The binder, a nanobody, covers a mixed surface of loop, strand and helix on a DUF2185 domain-containing protein from an Oscillospiraceae bacterium. Every structure and binding effect described here comes from calculation, with nothing measured in an experiment.

Target sequence: MAEKKFLIPAEKLRPLAEGHGLCMAPDTIVVMGLPVRSMYRVMPTRRQDSGWRFFAGTETKSYLENPLYNGIYDVNVVANCCPEIIPFLDSPPYSAYEVSPDGHWVDVSLSTDWTVVF

Starting nanobody: QVQLQESGGGLVQAGGSLRLSCAASGTISEHDLTGWYRQAPGKQREWVAGILYKGETAYADFVKGRFTISRDNAKNTVFLQMNSLKPEDTAVYYCNRRDTSKKSGDDPWGKGTQVTVSS

This is the structural model for those sequences.
Amino acid sequence: MAEKKFLIPAEKLRPLAEGHGLCMAPDTIVVMGLPVRSMYRVMPTRRQDSGWRFFAGTETKSYLENPLYNGIYDVNVVANCCPEIIPFLDSPPYSAYEVSPDGHWVDVSLSTDWTVVF
Amino acid sequence: QVQLQESGGGLVQAGGSLRLSCAASGTISEHDLTGWYRQAPGKQREWVAGILYKGETAYADFVKGRFTISRDNAKNTVFLQMNSLKPEDTAVYYCNRRDTSKKSGDDPWGKGTQVTVSS
């Protein structure tokens, strides 16, 4: 497998959102540089896991199910790619947000079916 | 419908401890998410800690290992053990429950329990 060429190499990361732990994010964000357009936080299953999952909104189900196109990163990596996520990072588990068609973030936590997000 | 009652608050000196209780009446779902929240005067309500029915837990960053959330399912009660309290922990503490298997509206908040930490 070829090595990924990350949008922001590790040596260029700034400390924008340290201390939140690990998250899952697709290559659409961390390699291709598409902005985060959907995110949710599950209950962390491990001490290091923040529970955060980020999406550009362009991914098919098969893309998201392919471990070659998705990875586990420090939340700060995604924050460097898309600083817009930072104000939401202290939200409790079972919080979810999406960007609406008019371009603003909407809290969708109560309308999300949490039985299918894993 | 589940009803929740918070108790265990009080006045303590900085560095002290308190144990908050959140007693529930009625049946608790196996998909229950119970959380502790706090609200200081003039500030927004903020999440402190959460626990699932099965015992998985999460904490806000400011807790830094000082608080422990736990549950006793036989008594339908969730606890928040608060150690090494600081004056900035002063707030009304609320518990709240949500069934994560359902799309739900907002459940009402209770009256909460006051925690006051003097320096």
């Amino acid at each position: 497998m070829a090595e990924k060429k990350f949008l922001i190499p590790a040596e260029k990361l700034r400390p924008l959102a340290e201390g939140h732990g690990l998250c899952m994010a697709p290559d659409t964000i961390v390699v291709m540089g598409l902005p985060v357009r959907s995110m949710y936080r599950v209950m962390p299953t491990r001490r290091q896991d923040s529970g955060w999952r980020f999406f550009a909104g362009t991914e098919t189900k098969s893309y998201l199910e392919n471990p070659l196109y998705n990875g586990i990163y420090d939340v700060n990596v995604v924050a460097n790619c898309c600083p817009e996520i930072i104000p939401f990072l202290d939200s409790p588990p079972y919080s979810a947000y999406e960007v609406s068609p008019d371009g603003h973030w909407v809290d969708v936590s109560l309308s999300t079916d949490w039985t299918v997000v894993f | 419908q589940v009803q929740l009652q918070e108790s265990g608050g009080g006045l303590v000196q900085a560095g002290g401890s308190l144990r908050l209780s959140c007693a529930a009446s009625g049946t608790i779902s196996e998909h229950d998410l119970t959380g502790w929240y706090r609200q200081a005067p003039g500030k927004q309500r903020e999440w402190v800690a959460g626990i699932l029915y099965k015992g998985e837990t999460a904490y806000a960053d400011f807790v830094k290992g000082r608080f422990t959330i736990s549950r006793d399912n036989a008594k339908n009660t969730v606890f928040l053990q608060m150690n090494s309290l600081k004056p900035e922990d002063t707030a009304v503490y609320y518990c709240n429950r949500r069934d994560t298997s359902k799309k739900s509206g907002d459940d009402p908040w209770g009256k909460g329990t006051q925690v006051t930490v003097s320096s």

Residues are numbered sequentially along each chain, without an antibody numbering scheme, and all mutations are in the binder. At the start, the binder's Leu33 (CDR1), Leu52 and Ala58 (CDR2) and Trp47 (framework) cover the target's Met43, Pro44, Pro92, Pro93 and Tyr94. CDR3 runs from that tyrosine to the target's Leu110 and Ser111. The starting nanobody serves as the best design so far until a variant beats it.

If L52F+K54D+K103R is engineered into the binder, the target is predicted to find it a looser partner. Binder Leu52 had rested on the target's Met43 and Tyr94, Lys103 had met the target's Ser111, and Lys54 had no lasting contact. The variant cannot be placed reliably, and no single mutation can be blamed.

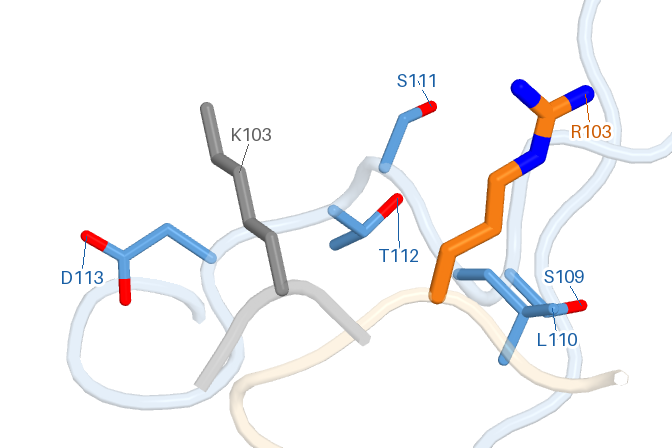
K103R laid onto the earlier pose near target Ser109 through Asp113, with the old side chain gray, the new one orange and target residues blue. The close-ups each come from a single predicted structure, whose polar contacts are dashed; the description keeps to bonds found in a majority of the models.

If the binder undergoes L52K alone, its complex is expected to form less readily. The new binding geometry is uncertain, but a charged amine is probably a poor replacement for leucine against the largely nonpolar faces of the target's Met43 and Tyr94.

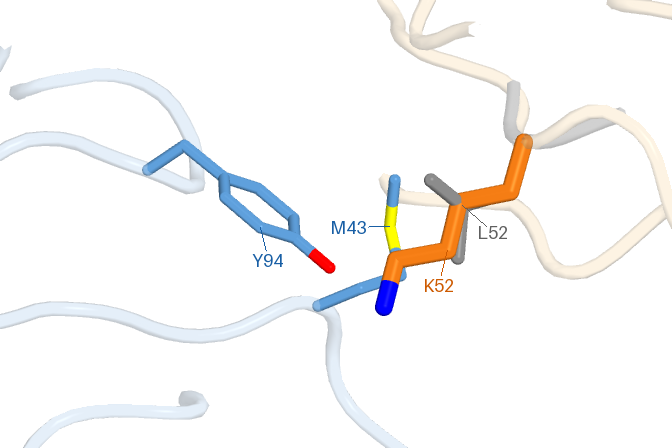
L52K laid onto the earlier pose beside target Met43 and Tyr94.

For predicted binding, A58L is harmful. The binder's alanine had touched the target's Pro44, and the leucine variant finds no dependable pose. Leucine's shape may fit badly in this setting, although the contacts do not settle the cause.

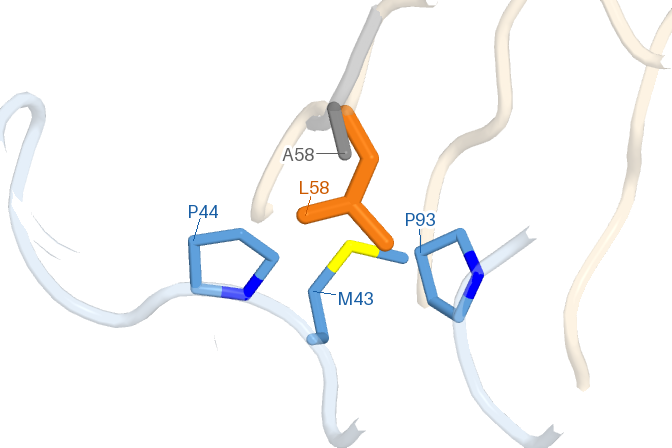
A58L laid onto the earlier pose near target Met43, Pro44 and Pro93.

The G50R variant is modelled as a weaker binder than the best design so far. Gly50, in CDR2, made no persistent contact, and the variant's placement is unresolved. A long, charged side chain may be hard to accommodate where the binder previously had none.

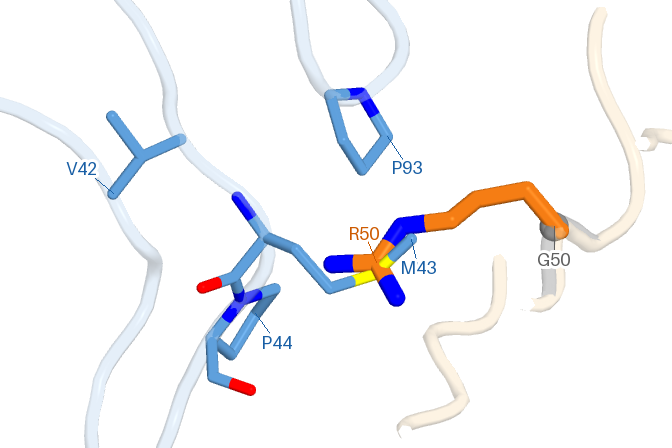
G50R laid onto the earlier pose near target Val42, Met43, Pro44 and Pro93.

Computed binding by the L52V+T100H+D106G variant trails that of the best design so far. It shortens the binder's leucine beside target Met43 and Tyr94, replaces the threonine against Tyr94 with a ring, and removes an aspartate that grazed target Leu110. No trustworthy pose emerges to separate these effects.

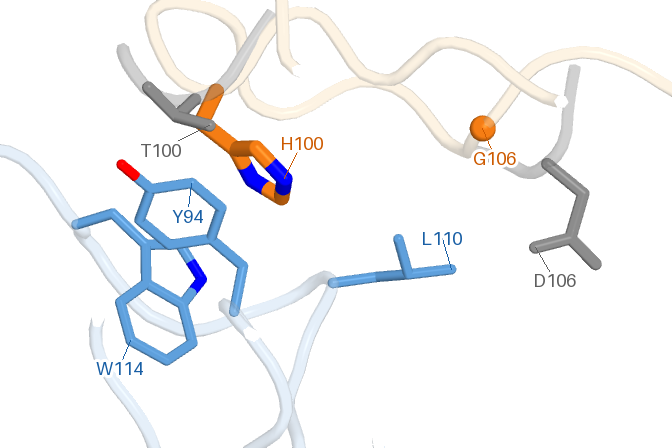
T100H and D106G with target Tyr94, Leu110 and Trp114.

The expected effect of L33F on affinity is beneficial. The binder's leucine reached only the target's Tyr94, whereas phenylalanine also lies against Met43 and Pro93, so its broad ring seems to fill this hydrophobic patch better. Binder Ala58 gains contact with Met43, and binder Asp61 no longer sits close to the like-charged target Asp90. L33F is carried forward.

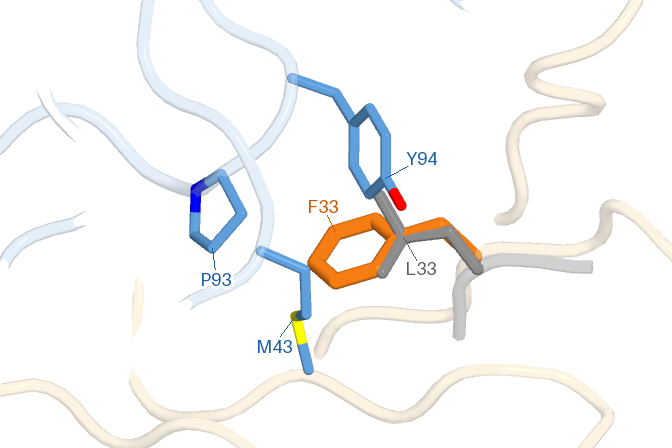
L33F with target Met43, Pro93 and Tyr94.

With T100V+K103R+S104G engineered into this design, the target should find it a tighter partner, according to the prediction. Binder Val100 keeps threonine's contact with target Tyr94, which binder Arg98 now also leans against. Lys103 had simply touched the target's Ser111 and Asp113; arginine adds a hydrogen bond to the Ser111 backbone and a salt bridge with Asp113. Binder Gly104 preserves the backbone hydrogen bond to target Leu110. The share of each mutation is unknown, and all three are kept.

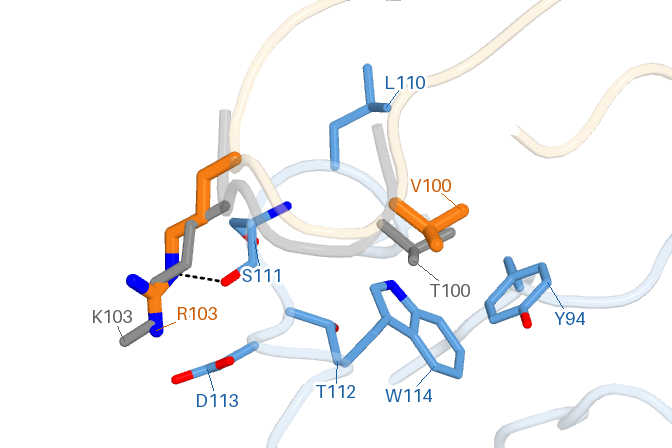
K103R and T100V with target Tyr94, Leu110 through Asp113, and Trp114.

If the binder then undergoes V100R, the complex is predicted to form less readily. Arginine keeps valine's contact with target Tyr94 and adds hydrogen bonds to that residue and to the backbone of target Trp114, while binder Tyr37 reaches target Pro92. These gains do not explain the result. One possibility is that taking a charged group out of water here costs more than the bonds return.

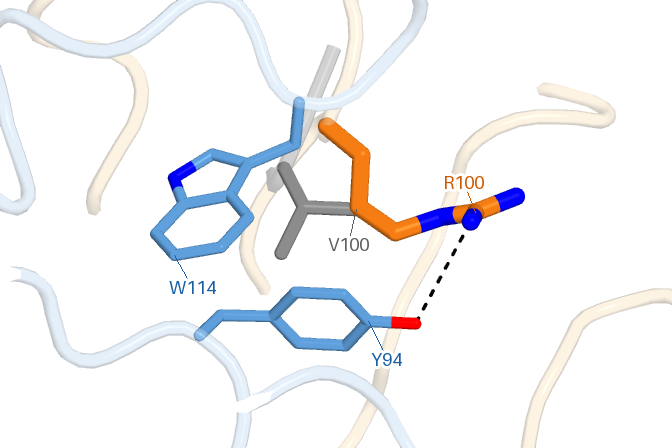
V100R with target Tyr94 and Trp114.

For modelled binding, F33H+L52I+S101T is very harmful. Binder Phe33 and Leu52 had shared the target's Met43 and Tyr94, while Ser101 only brushed target Thr115. The variant has no reliable placement. A smaller, more polar ring at 33 is a plausible cause, but it is not isolated.

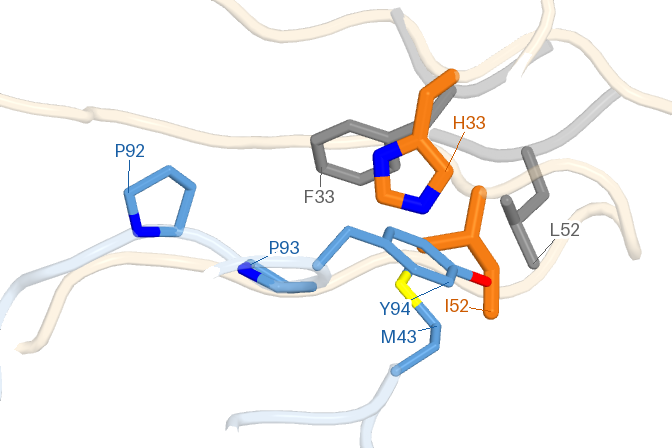
F33H and L52I laid onto the earlier pose near target Met43, Pro92, Pro93 and Tyr94.

The L52M variant is predicted to be a stronger binder than the best design so far. Methionine meets the same target residues as leucine, Met43 and Tyr94. Elsewhere, binder Glu56 gains contact with Met43, and binder His31 and Val100 reach target Phe118. A flexible, unbranched, nonpolar side chain may let the surrounding loops settle more closely. L52M joins the retained mutations.

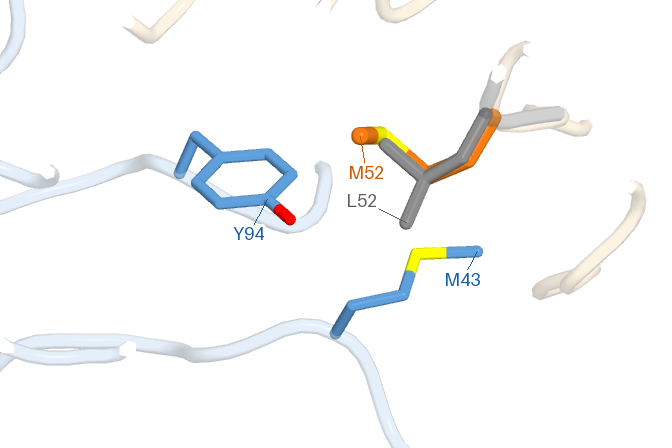
L52M with target Met43 and Tyr94.

Predicted binding by the R98Q+V100I+D106S variant falls far behind that of the best design so far. Binder Arg98 had hydrogen-bonded to the target's Tyr94 backbone and lain against Tyr94 and Leu110; glutamine loses the bond and only skims the surface. Binder Ile100 keeps Tyr94 but trades target Phe118 for Trp114, and Ser106 has a fainter contact with Leu110 than aspartate did. The binder's His31 also leaves Phe118, and its Arg103 no longer rests on target Asp113, suggesting a general loosening.

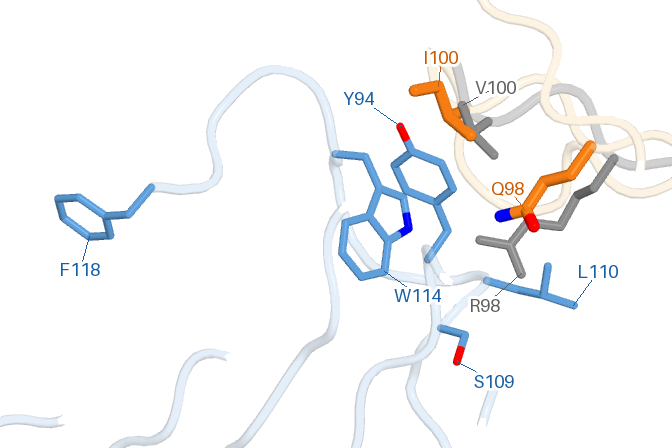
R98Q and V100I with target Tyr94, Ser109, Leu110, Trp114 and Phe118.

The computed effect of F33T+E56V+V100M on affinity is strongly detrimental. The binder gives up the ring spanning target Met43, Pro92, Pro93 and Tyr94, along with glutamate against Met43 and valine against Tyr94 and Phe118. No pose can be trusted. Threonine seems too small to replace the ring, though the other mutations may contribute.

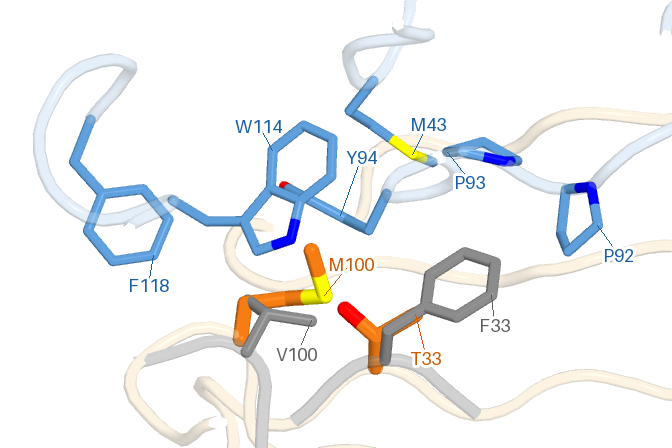
V100M and F33T laid onto the earlier pose near target Met43, Pro92, Pro93, Tyr94, Trp114 and Phe118.

If R98G is engineered into the binder, the target is expected to find it a much looser partner. Glycine has no side chain to bond to the target's Tyr94 backbone or to span Tyr94 and Leu110, and the docking becomes uncertain. This single mutation suggests that the binder's Arg98 is an anchor.

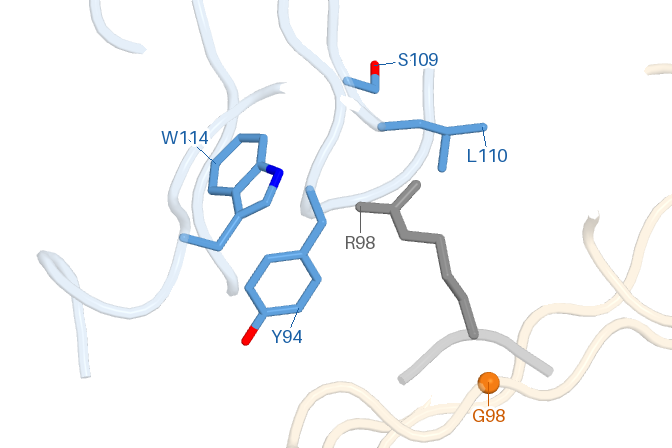
R98G laid onto the earlier pose near target Tyr94, Ser109, Leu110 and Trp114.

If the binder undergoes R103P, the complex is predicted to form about as readily. Proline drops arginine's hydrogen bond and contacts at the target's Ser111 and Asp113, and just grazes Leu110. Those interactions may be worth little, or a stiffer loop may compensate for their loss. Arg103 stays.

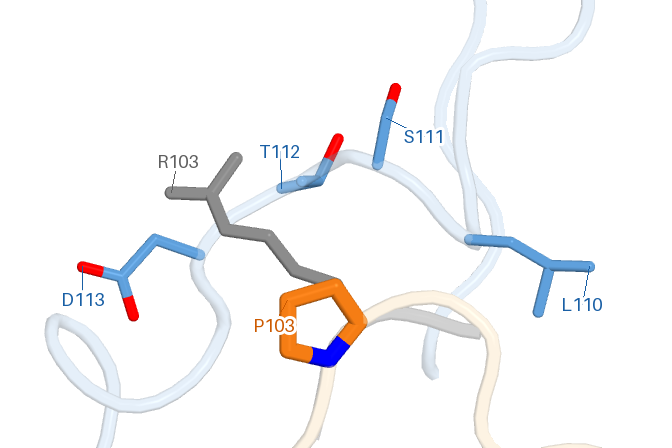
R103P with target Leu110, Ser111, Thr112 and Asp113.

For expected binding, E56R+A58I+D106E is essentially inconsequential. Binder Arg56 keeps target Met43 and adds Thr45, Ile58 covers Met43, Pro44 and Pro93 as alanine did, and Glu106 retains target Leu110. The binder's His31 and Val100 lose target Phe118, so gains and losses may cancel. A larger residue can apparently fit at 58 in this background, but the mutations are not kept.

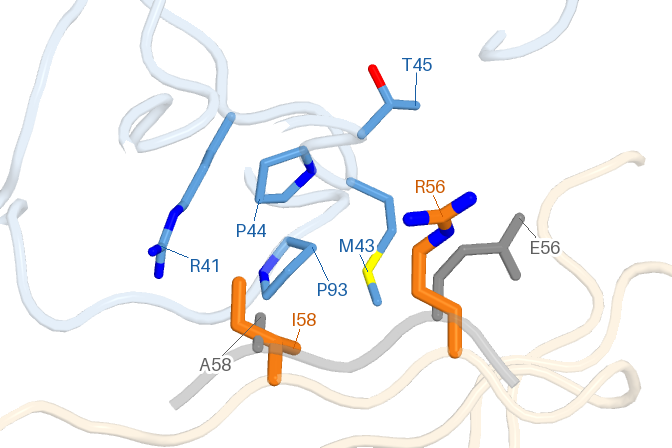
A58I and E56R with target Arg41, Met43, Pro44, Thr45 and Pro93.

The H31M+F33Y+T57M variant is computed to be a far weaker binder than the best design so far. Binder His31 had met target Phe118, Phe33 had covered the patch from Met43 to Tyr94, and Thr57 had lightly touched Met43 and Pro44. Tyrosine's hydroxyl might be unwelcome in that patch, but with three changes and no dependable pose this remains a guess.

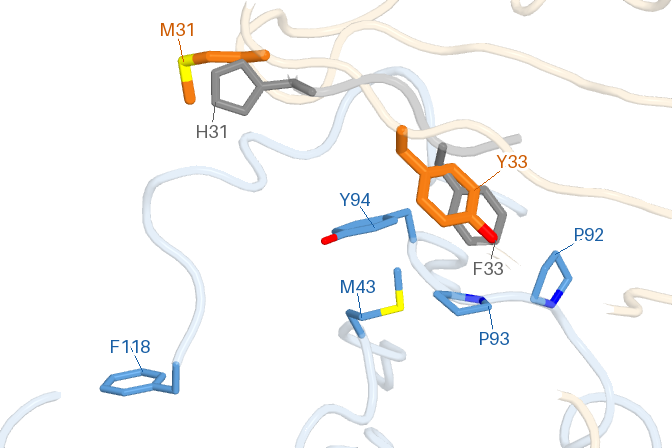
F33Y and H31M laid onto the earlier pose near target Met43, Pro92, Pro93, Tyr94 and Phe118.

Modelled binding by the T57P variant lags far behind that of the best design so far. Threonine only brushed the target's Met43 and Pro44, and proline still brushes Met43. However, binder Glu56 loses Met43, and binder His31 and Val100 lose target Phe118. Proline restricts the backbone and lacks an amide hydrogen, so it may distort CDR2 and shift the wider interface.

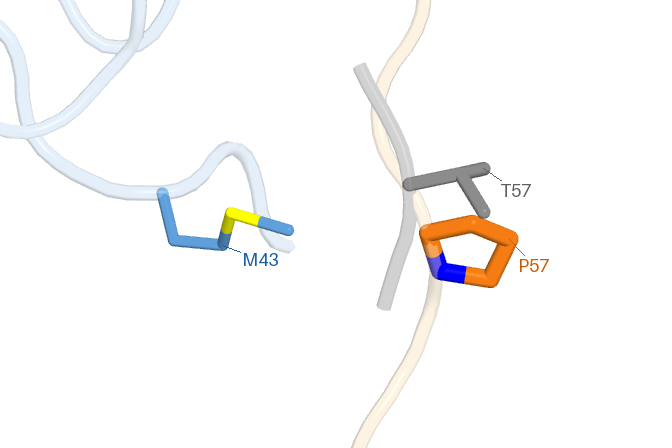
T57P with target Met43.

The predicted effect of R98L+R103Y+G104F on affinity is severely detrimental. The binder loses the arginines that bonded to the target's Tyr94 and Ser111 backbones, and gains a bulky ring where glycine bonded to Leu110. Its placement is unresolved. Losing Arg98 could be enough, judging from R98G, although the new rings may also interfere.

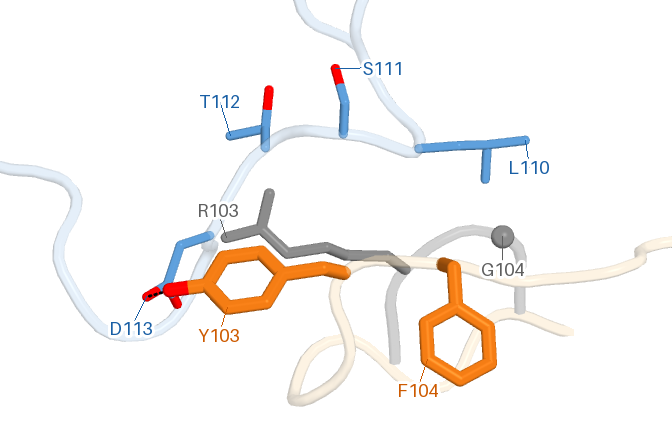
R103Y and G104F laid onto the earlier pose near target Leu110 through Asp113.

With M52Y+R103K+G104S engineered in, the target is predicted to find the binder a much looser partner. Binder Tyr52 still meets target Met43 and Tyr94. Lys103 touches target Ser111, Thr112 and Asp113 without arginine's hydrogen bond, and Ser104 loses the backbone bond to Leu110. The Phe118 contacts disappear, and binder Asp61 again approaches target Asp90. Serine made that backbone bond in earlier designs, so the bulky tyrosine may be displacing the binder, though it is not tested alone.

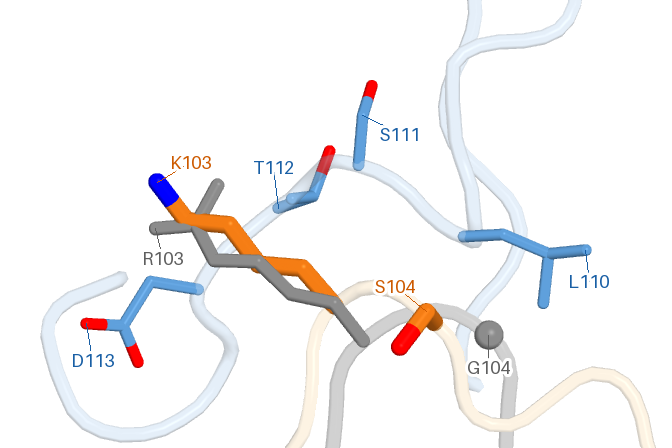
R103K and G104S with target Leu110, Ser111, Thr112 and Asp113.

The best design overall carries L33F+L52M+T100V+K103R+S104G. Its predicted binding is far better than that of the starting nanobody, and its modelled interface is moderately confident.

Final nanobody: QVQLQESGGGLVQAGGSLRLSCAASGTISEHDFTGWYRQAPGKQREWVAGIMYKGETAYADFVKGRFTISRDNAKNTVFLQMNSLKPEDTAVYYCNRRDVSKRGGDDPWGKGTQVTVSS

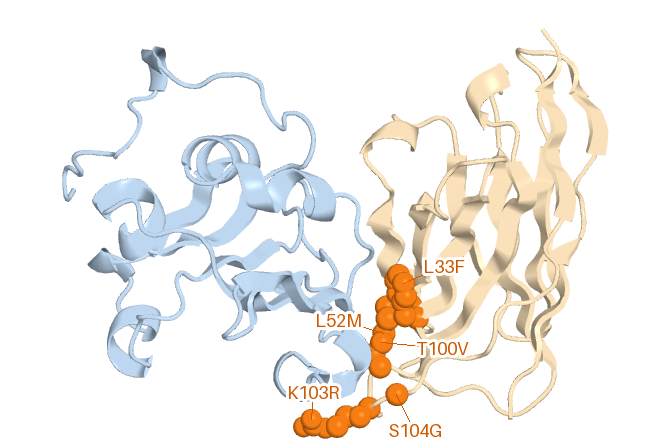
The whole final complex, with the target pale blue, the binder pale orange and the side chains that differ from the start as orange spheres.

The predictions favor nonpolar cover over the target's Met43, Pro92, Pro93 and Tyr94, supplied by phenylalanine at binder position 33 and methionine at 52, alongside the untested Trp47. They also favor arginine at 98, bonding to the Tyr94 backbone and reaching Leu110. Valine at 100 suits the space by Tyr94 and Phe118, and glycine at 104 supports a backbone bond to Leu110, although both arrived as part of a group. Position 103 accepts arginine or proline, and 56, 58 and 106 tolerate at least one joint change.

The predictions argue against lysine at 52, arginine at 50 or 100, proline at 57 and removal of Arg98. Leucine at 58 fares poorly in the starting background, and every combination that replaces Phe33 fares much worse. Extra hydrogen bonds alone do not ensure better predicted binding to this surface.